The target was a transglycosylase SLT domain-containing protein from Pseudomonadota, or possibly one domain of it. Its site was a largely helical surface with adjoining loops, addressed by a 66-residue minibinder of two helices. The structures and binding outcomes described here were all predicted by computation, not measured.

Target sequence: MIAAYEFALPVDVMLAVAEQEGGAIGQWKKNRNGTYDIGVMQFNTQYLKELSRFGVSAADVSGPGCYPYRLAAWRIRRHISLDDGDVWERIANYHSRTPALNMKYRVAIMSRSAKWAQRLIGMGIF

Starting binder sequence: MKKIIRYLRIQYLKWIILAKKDALESLSRVLADGKYSDEDKAEMVKAVTALTKSYTELYKEIAKKL

Predicted starting complex, target first:
Amino acid sequence: MIAAYEFALPVDVMLAVAEQEGGAIGQWKKNRNGTYDIGVMQFNTQYLKELSRFGVSAADVSGPGCYPYRLAAWRIRRHISLDDGDVWERIANYHSRTPALNMKYRVAIMSRSAKWAQRLIGMGIF
Amino acid sequence: MKKIIRYLRIQYLKWIILAKKDALESLSRVLADGKYSDEDKAEMVKAVTALTKSYTELYKEIAKKL
Repeated sequence: MIAAYEFALPVDVMLAVAEQEGGAIGQWKKNRNGTYDIGVMQFNTQYLKELSRFGVSAADVSGPGCYPYRLAAWRIRRHISLDDGDVWERIANYHSRTPALNMKYRVAIMSRSAKWAQRLIGMGIF
Repeated sequence: MKKIIRYLRIQYLKWIILAKKDALESLSRVLADGKYSDEDKAEMVKAVTALTKSYTELYKEIAKKL
């Protein structure tokens, strides 16, 4: 069940995306359209409806542990595999396909990942 | 076994450093385009600075393991 795609993204990129999303365990953030963004990776309830036939639930992404991060990594890798553009554009499609929003997210993720890499070096992780 | 672990760490670091190099190349093309606001360009320059520093530090980490 630890899928190969868990290792498809550098750890600093994954931490950058999680930091940018700013979610918390058990968090339900209401959107204007009546949907909710859930958990540490802020999965939208409309998206989870599409995934429910594969057994993915709000509880799965709301909780502690690795599952919300594994699902987010899988989704980002689908963007990397299926979308057009450079790889950083495709990663940022996790947030938005709108060019201006994609660019801002992409720049933020690049910056956050660089800083995470520096922190991880300082912690002796590598 | 120790040599195998070191080899895998070097390969993983190479993967991380390639991502930083690719990001720098991507931003280089965007900045050369010239159509973004001064505020957006300032954020891109900050990202270039952070990416360059992390690239250099990651390269030093690889050298330590050789």

Initially, the binder's first helix lay along target residues including Pro10, Asp12 and Trp88, while its second followed the stretch from Met103 to Phe126. Each step changed several residues in the running best.

The first step combined K20F, Y36R and L58D. Binder Lys20 had formed a salt bridge with target Asp12, Tyr36 had touched target Met103, and Leu58 had rested on target Ile121 and Phe126. The predicted effect on binding was favorable, and the variant became the running best. Phe20 had no stable partner, Arg36 sat near the like-charged target Arg106, and Asp58 met target Ala117 and Ile121. None is an obvious gain, but the binder shifted, bringing its Trp15 against target Val13, Val87 and Trp88, which may explain the result.

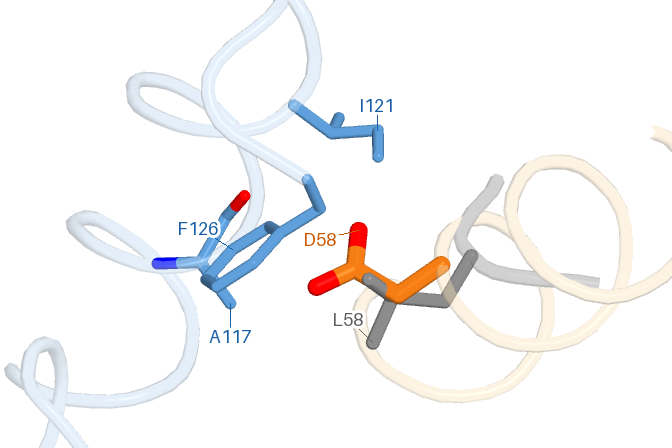
L58D beside target Ala117, Ile121 and Phe126, with the old side chain gray, the new one orange and target residues blue. These views use one predicted model apiece and draw its polar contacts as dashes; the text goes by what most predictions agree on, which may be fewer bonds.

R9F, Y12W and L51I followed. Binder Arg9 had grazed target Phe126; Tyr12 had touched target Pro10 and Phe126 and hydrogen-bonded to Asp12; and Leu51 had met target Trp88, Met110 and Ala114. The variant was predicted to be far less able to bind. Phe9 made no lasting contact, Ile51 kept the same partners, and Trp12 retained only Phe126, so losing the tyrosine's hydrogen bond may have contributed.

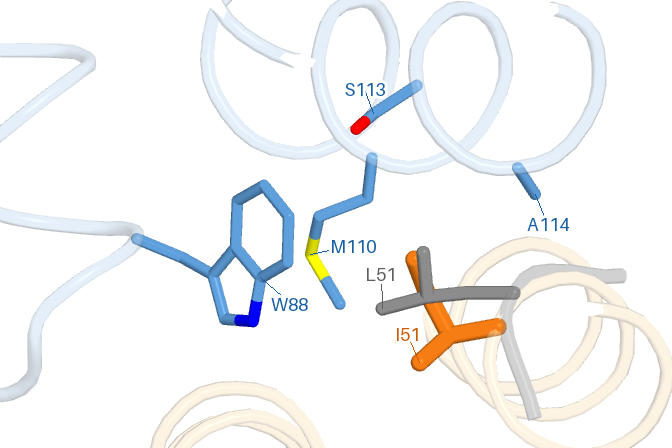
L51I among target Trp88, Met110, Ser113 and Ala114.

The next changes were I5K, R29K and D58F. Binder Ile5 had no regular partner, Arg29 had formed salt bridges with target Asp86 and Glu89, and Asp58 had touched target Ala117 and Ile121. Engineered into the running best, they roughly preserved predicted binding and were not retained. Lys5 stayed free, Lys29 kept the salt bridges, and Phe58 added target Phe126. Lysine apparently supplied the charge that this acidic patch suits.

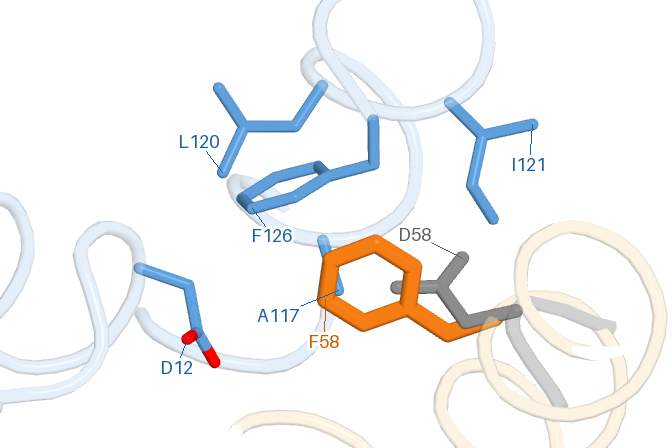
D58F near target Ala117, Leu120, Ile121 and Phe126.

Y7K, Y12Q and W15F altered the first helix. Binder Tyr7 had made no consistent contact, Tyr12 had engaged target Pro10, Asp12 and Phe126, and Trp15 had spanned target Pro10, Val13, Val87 and Trp88. The computed verdict on binding was strongly unfavorable. Neither Lys7 nor Gln12 held the target, and Phe15 lost Val87 and Trp88, suggesting that the smaller side chains could not span this surface.

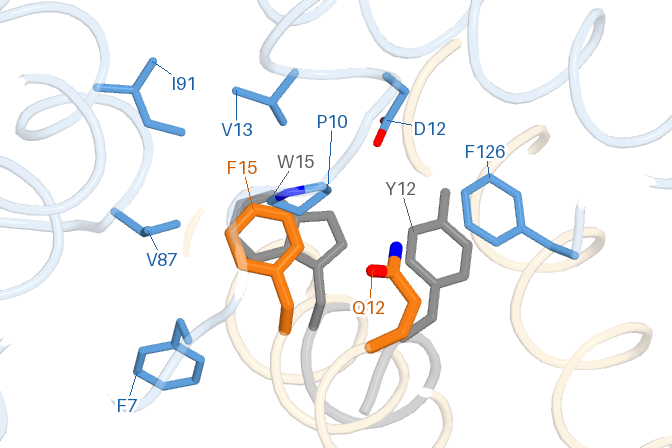
W15F and Y12Q with target Pro10, Asp12, Val13, Val87 and Phe126.

A19E was paired with I62P. Binder Ala19 had lain against target Trp88, hydrogen-bonding to it through the backbone, and Ile62 had touched target Phe126. The pair was expected to leave the binder much less able to bind. No reliable placement emerged, so the new contacts were unknown. Glutamate could have crowded the tryptophan, and proline could have disrupted the second helix.

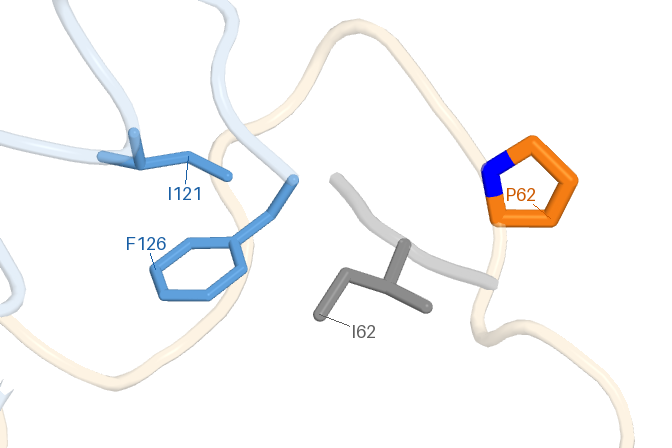
I62P, overlaid on the earlier design's pose, near target Ile121 and Phe126.

R29N and E43D concerned two charged positions: binder Arg29 had paired with target Asp86 and Glu89, and Glu43 with target Lys104. Introduced into the running best, they loosened predicted binding. Asn29 lost its partners, and Asp43 merely brushed target Val107. Removing one charge and shortening the reach of another probably cost these salt bridges.

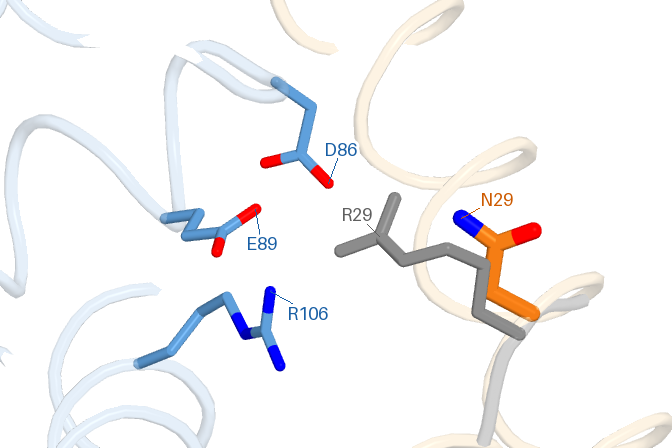
R29N facing target Asp86, Glu89 and Arg106.

L8F came with two reversions, R36Y and D58L. Binder Leu8 had no settled contact, Arg36 had touched target Met103 near Arg106, and Asp58 had met target Ala117 and Ile121. The modelled effect on binding was favorable, and all three were carried forward. Phe8 had no stable partner, but Tyr36 hydrogen-bonded to the backbone of target Pro99, and Leu58 covered target Ile121 and Phe126. Relief of charge repulsion and a better hydrophobic match may both have helped.

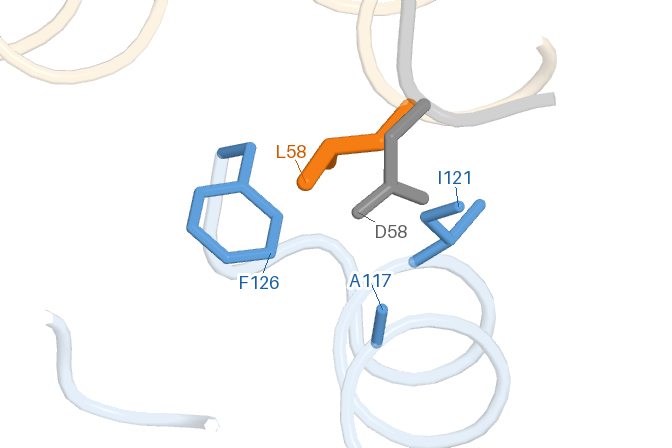
D58L beside target Ala117, Ile121 and Phe126.

E43D, A47L and Y55F lay in the second helix. Binder Glu43 now skimmed target Val107, Ala47 sat against target Val107 and Met110, and Tyr55 hydrogen-bonded to target Asp12 and touched Ala117. The variant was predicted to bind far less well. Asp43 was disengaged, Leu47 added target Ser111, and Phe55 met target Trp88 and Ala117 but lost Asp12. The missing hydroxyl or crowding at position 47 could have been responsible.

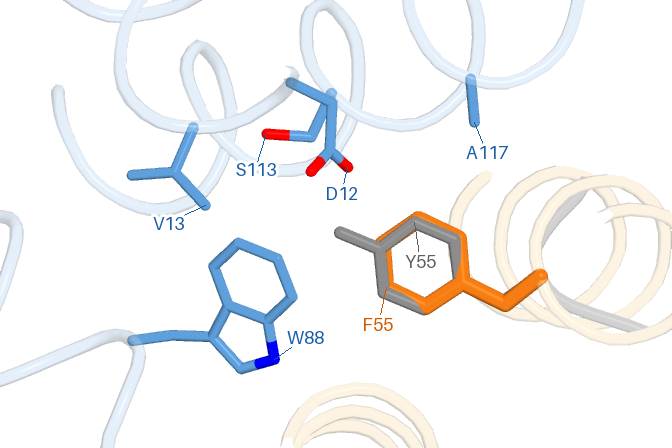
Y55F among target Asp12, Trp88, Ser113 and Ala117.

Y12F, L18I and L58I were then combined. Binder Tyr12 had hydrogen-bonded to target Asp12 and the backbone of Val11 and Asp12, Leu18 had touched target Val87, and Leu58 had covered target Ile121 and Phe126. Built into the running best, they weakened predicted binding. Both isoleucines kept the earlier partners, whereas Phe12 still contacted target Pro10, Asp12 and Phe126 but made no hydrogen bonds, pointing to the hydroxyl as a likely loss.

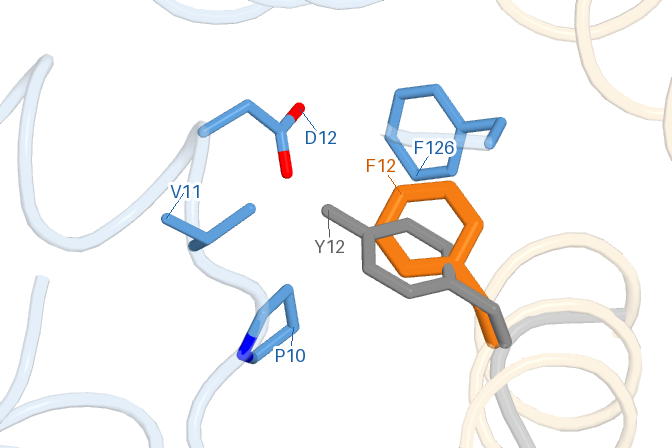
Y12F beside target Pro10, Val11, Asp12 and Phe126.

W15Y and D40G replaced binder Trp15, which had spanned target Pro10, Val13, Val87 and Trp88, and Asp40, which had leaned on target Met103. The computed call on binding was unfavorable. Like phenylalanine before it, Tyr15 reached only Pro10 and Val13, and Gly40 hardly met Met103. The single ring was probably too small, although glycine may also have destabilized the helix.

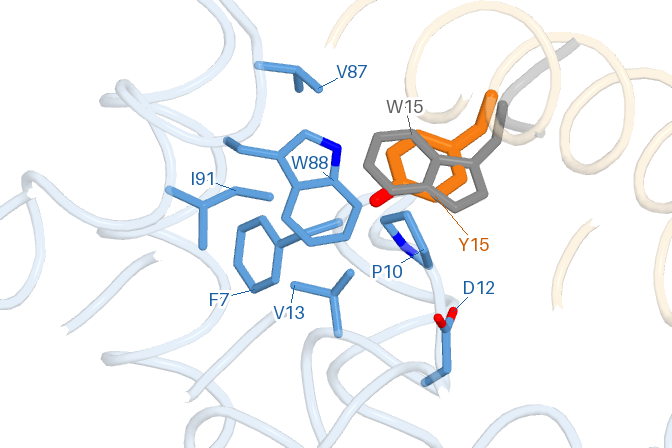
W15Y with target Pro10, Val13, Val87, Trp88 and Ile91.

F20K and L24Q changed two binder residues that had no persistent target contact. The variant was predicted to be better able to bind and became the running best. Neither Lys20 nor Gln24 engaged the target, so contacts did not explain the gain. Polar side chains may simply have suited these positions better.

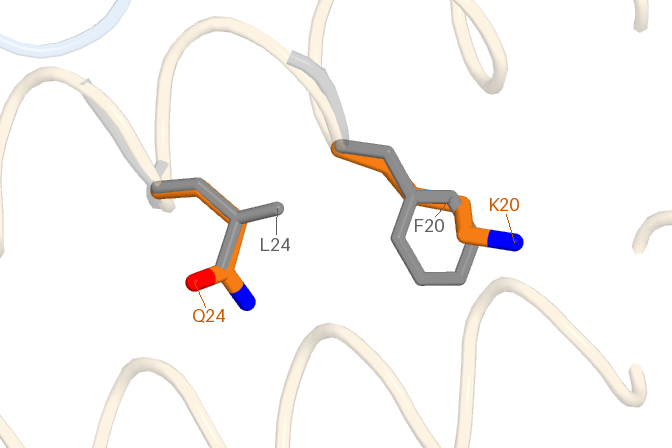
F20K and L24Q, with no target residue close enough to be drawn.

Y12T, W15L and L51H came next. Binder Tyr12 had engaged target Pro10 through Asp12 and Phe126, Trp15 now reached target Ile91 as well as its earlier partners, and Leu51 had met target Trp88, Met110 and Ser113. Placed in the running best, the changes greatly loosened predicted binding. Thr12 lost contact, Leu15 kept only Pro10, and His51 only Trp88, so the hydrophobic interface was probably eroded in several places.

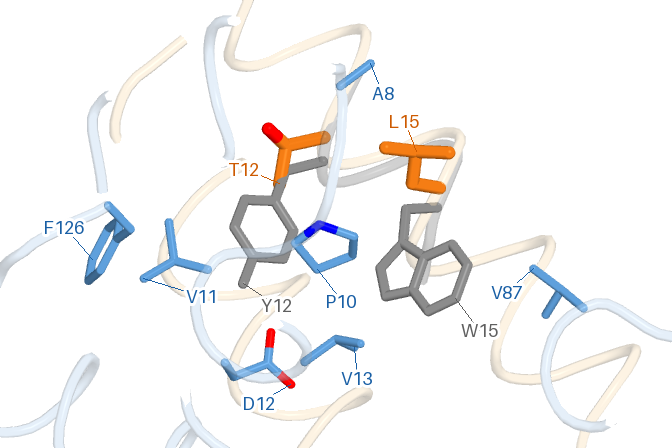
W15L and Y12T near target Pro10, Asp12, Val13, Val87 and Phe126.

L51M and K65S replaced binder Leu51, set against target Trp88, Met110 and Ser113, and Lys65, hydrogen-bonded to the backbone of target Phe126. The predicted effect on binding was about neutral, and the running best stood. Met51 kept Trp88 and Met110, and Ser65 touched Phe126 without the bond. Flexible methionine apparently fitted leucine's space, and the lysine's bond seemed dispensable.

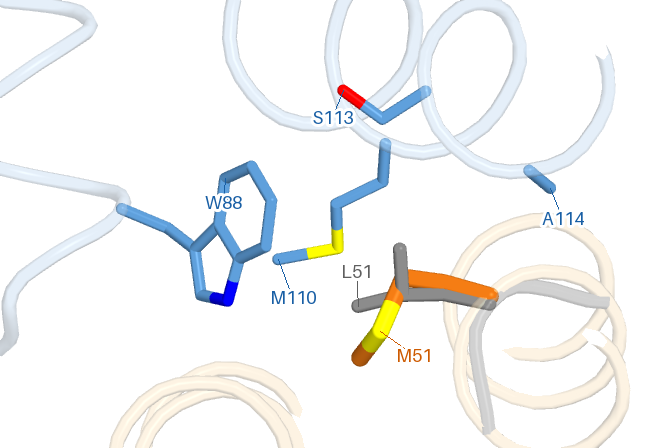
L51M among target Trp88, Met110, Ser113 and Ala114.

S54E and E57Q affected binder Ser54 and Glu57, both hydrogen-bonded to target Gln118, with Ser54 also bonded to the backbone of target Ala114. The variant was expected to be about as able to bind and was not kept. Glu54 still lay against Ala114 and Gln118, and Gln57 met target Ile121. The hydrogen bonds disappeared, suggesting that they added little or that packing compensated.

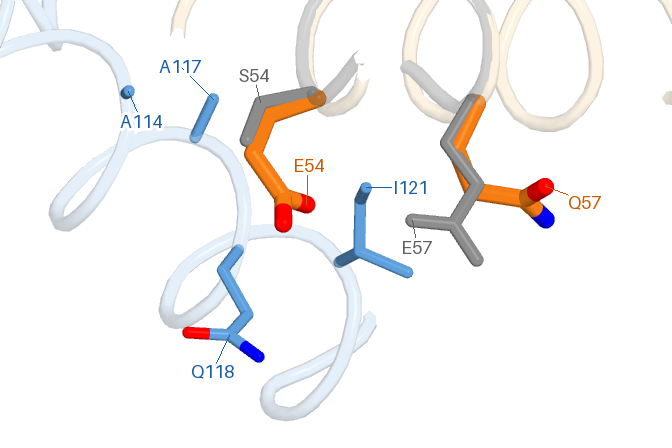
S54E and E57Q along target Ala114, Ala117, Gln118 and Ile121.

Y12V, S26A and L58F removed binder Tyr12 from target Pro10 through Asp12, Ser26 from hydrogen bonds with target Asp86 and Arg106, and Leu58 from target Ile121 and Phe126. Engineered into the running best, they sharply weakened predicted binding. Val12 lost contact and Ala26 nearly did, while Phe58 added target Ala117 and Leu120. Since Phe58 had been tolerated earlier, the other two changes were the likelier causes.

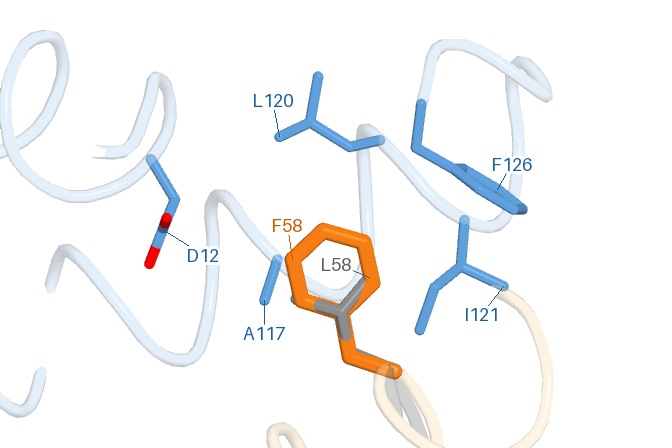
L58F near target Ala117, Leu120, Ile121 and Phe126.

E43D, L51W and E61Q were also combined. Binder Glu43 had paired with target Lys104, Leu51 had met target Trp88, Met110 and Ser113, and Glu61 had touched target Ile121. The modelled effect on binding was strongly unfavorable. Asp43 lost the salt bridge, Gln61 kept its partner, and Trp51 hydrogen-bonded to Ser113 while retaining Trp88 and Met110. Binder Met44 and Ser54 lost interactions, suggesting that the bulky ring also displaced its neighbors.

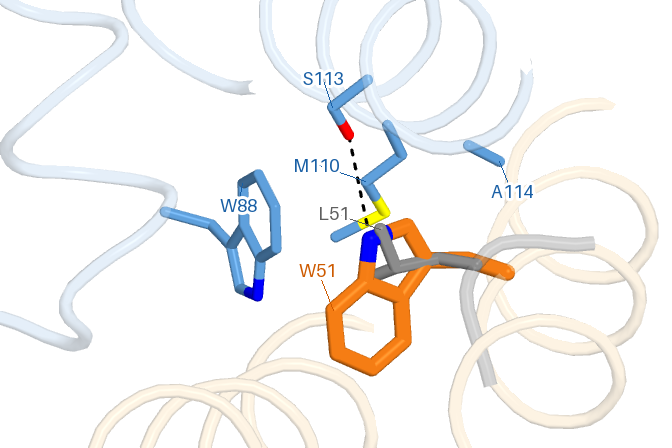
L51W among target Trp88, Met110, Ser113 and Ala114.

The best design overall came from the step combining F20K and L24Q. It had a confidently modelled interface and was predicted to bind far better than the start. After the reversions it differed only by L8F, whose ring now touched target Tyr5, and L24Q, and contacts at these two positions did not readily explain so large a gain.

Final binder sequence: MKKIIRYFRIQYLKWIILAKKDAQESLSRVLADGKYSDEDKAEMVKAVTALTKSYTELYKEIAKKL

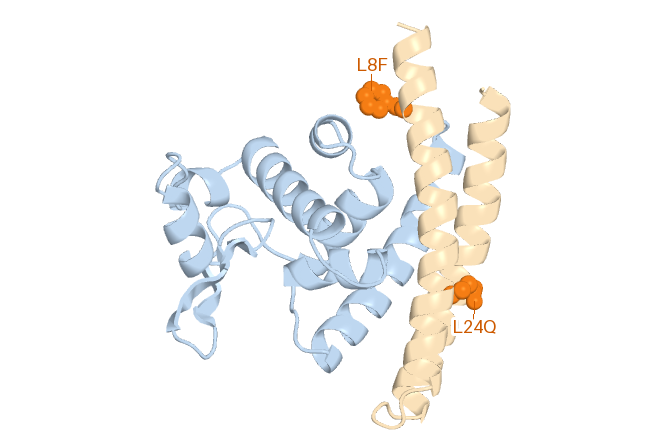
The final complex, with the target pale blue, the binder pale orange and side chains differing from the start as orange spheres.

Although no change was tested alone, the predictions favored two aromatic anchors in the binder: Tyr12, with its ring on target Pro10 and Phe126 and its hydroxyl available to Asp12, and Trp15, reaching from target Pro10 to Val87 and Trp88. Every variant replacing either fared worse. They also favored leucine or methionine at binder position 51, against target Trp88 and Met110, and leucine at 58, against target Ile121 and Phe126. Around this core, the preferred binder had a positive charge at 29 for target Asp86 and Glu89, glutamate at 43 for target Lys104, hydroxyls at 26 and 55, and polar residues at 20 and 24. With less certainty, the predictions argued against enlarging binder Ala19 or Ala47, shortening Glu43, placing isoleucine, histidine or tryptophan at 51, and introducing proline or glycine into the second helix.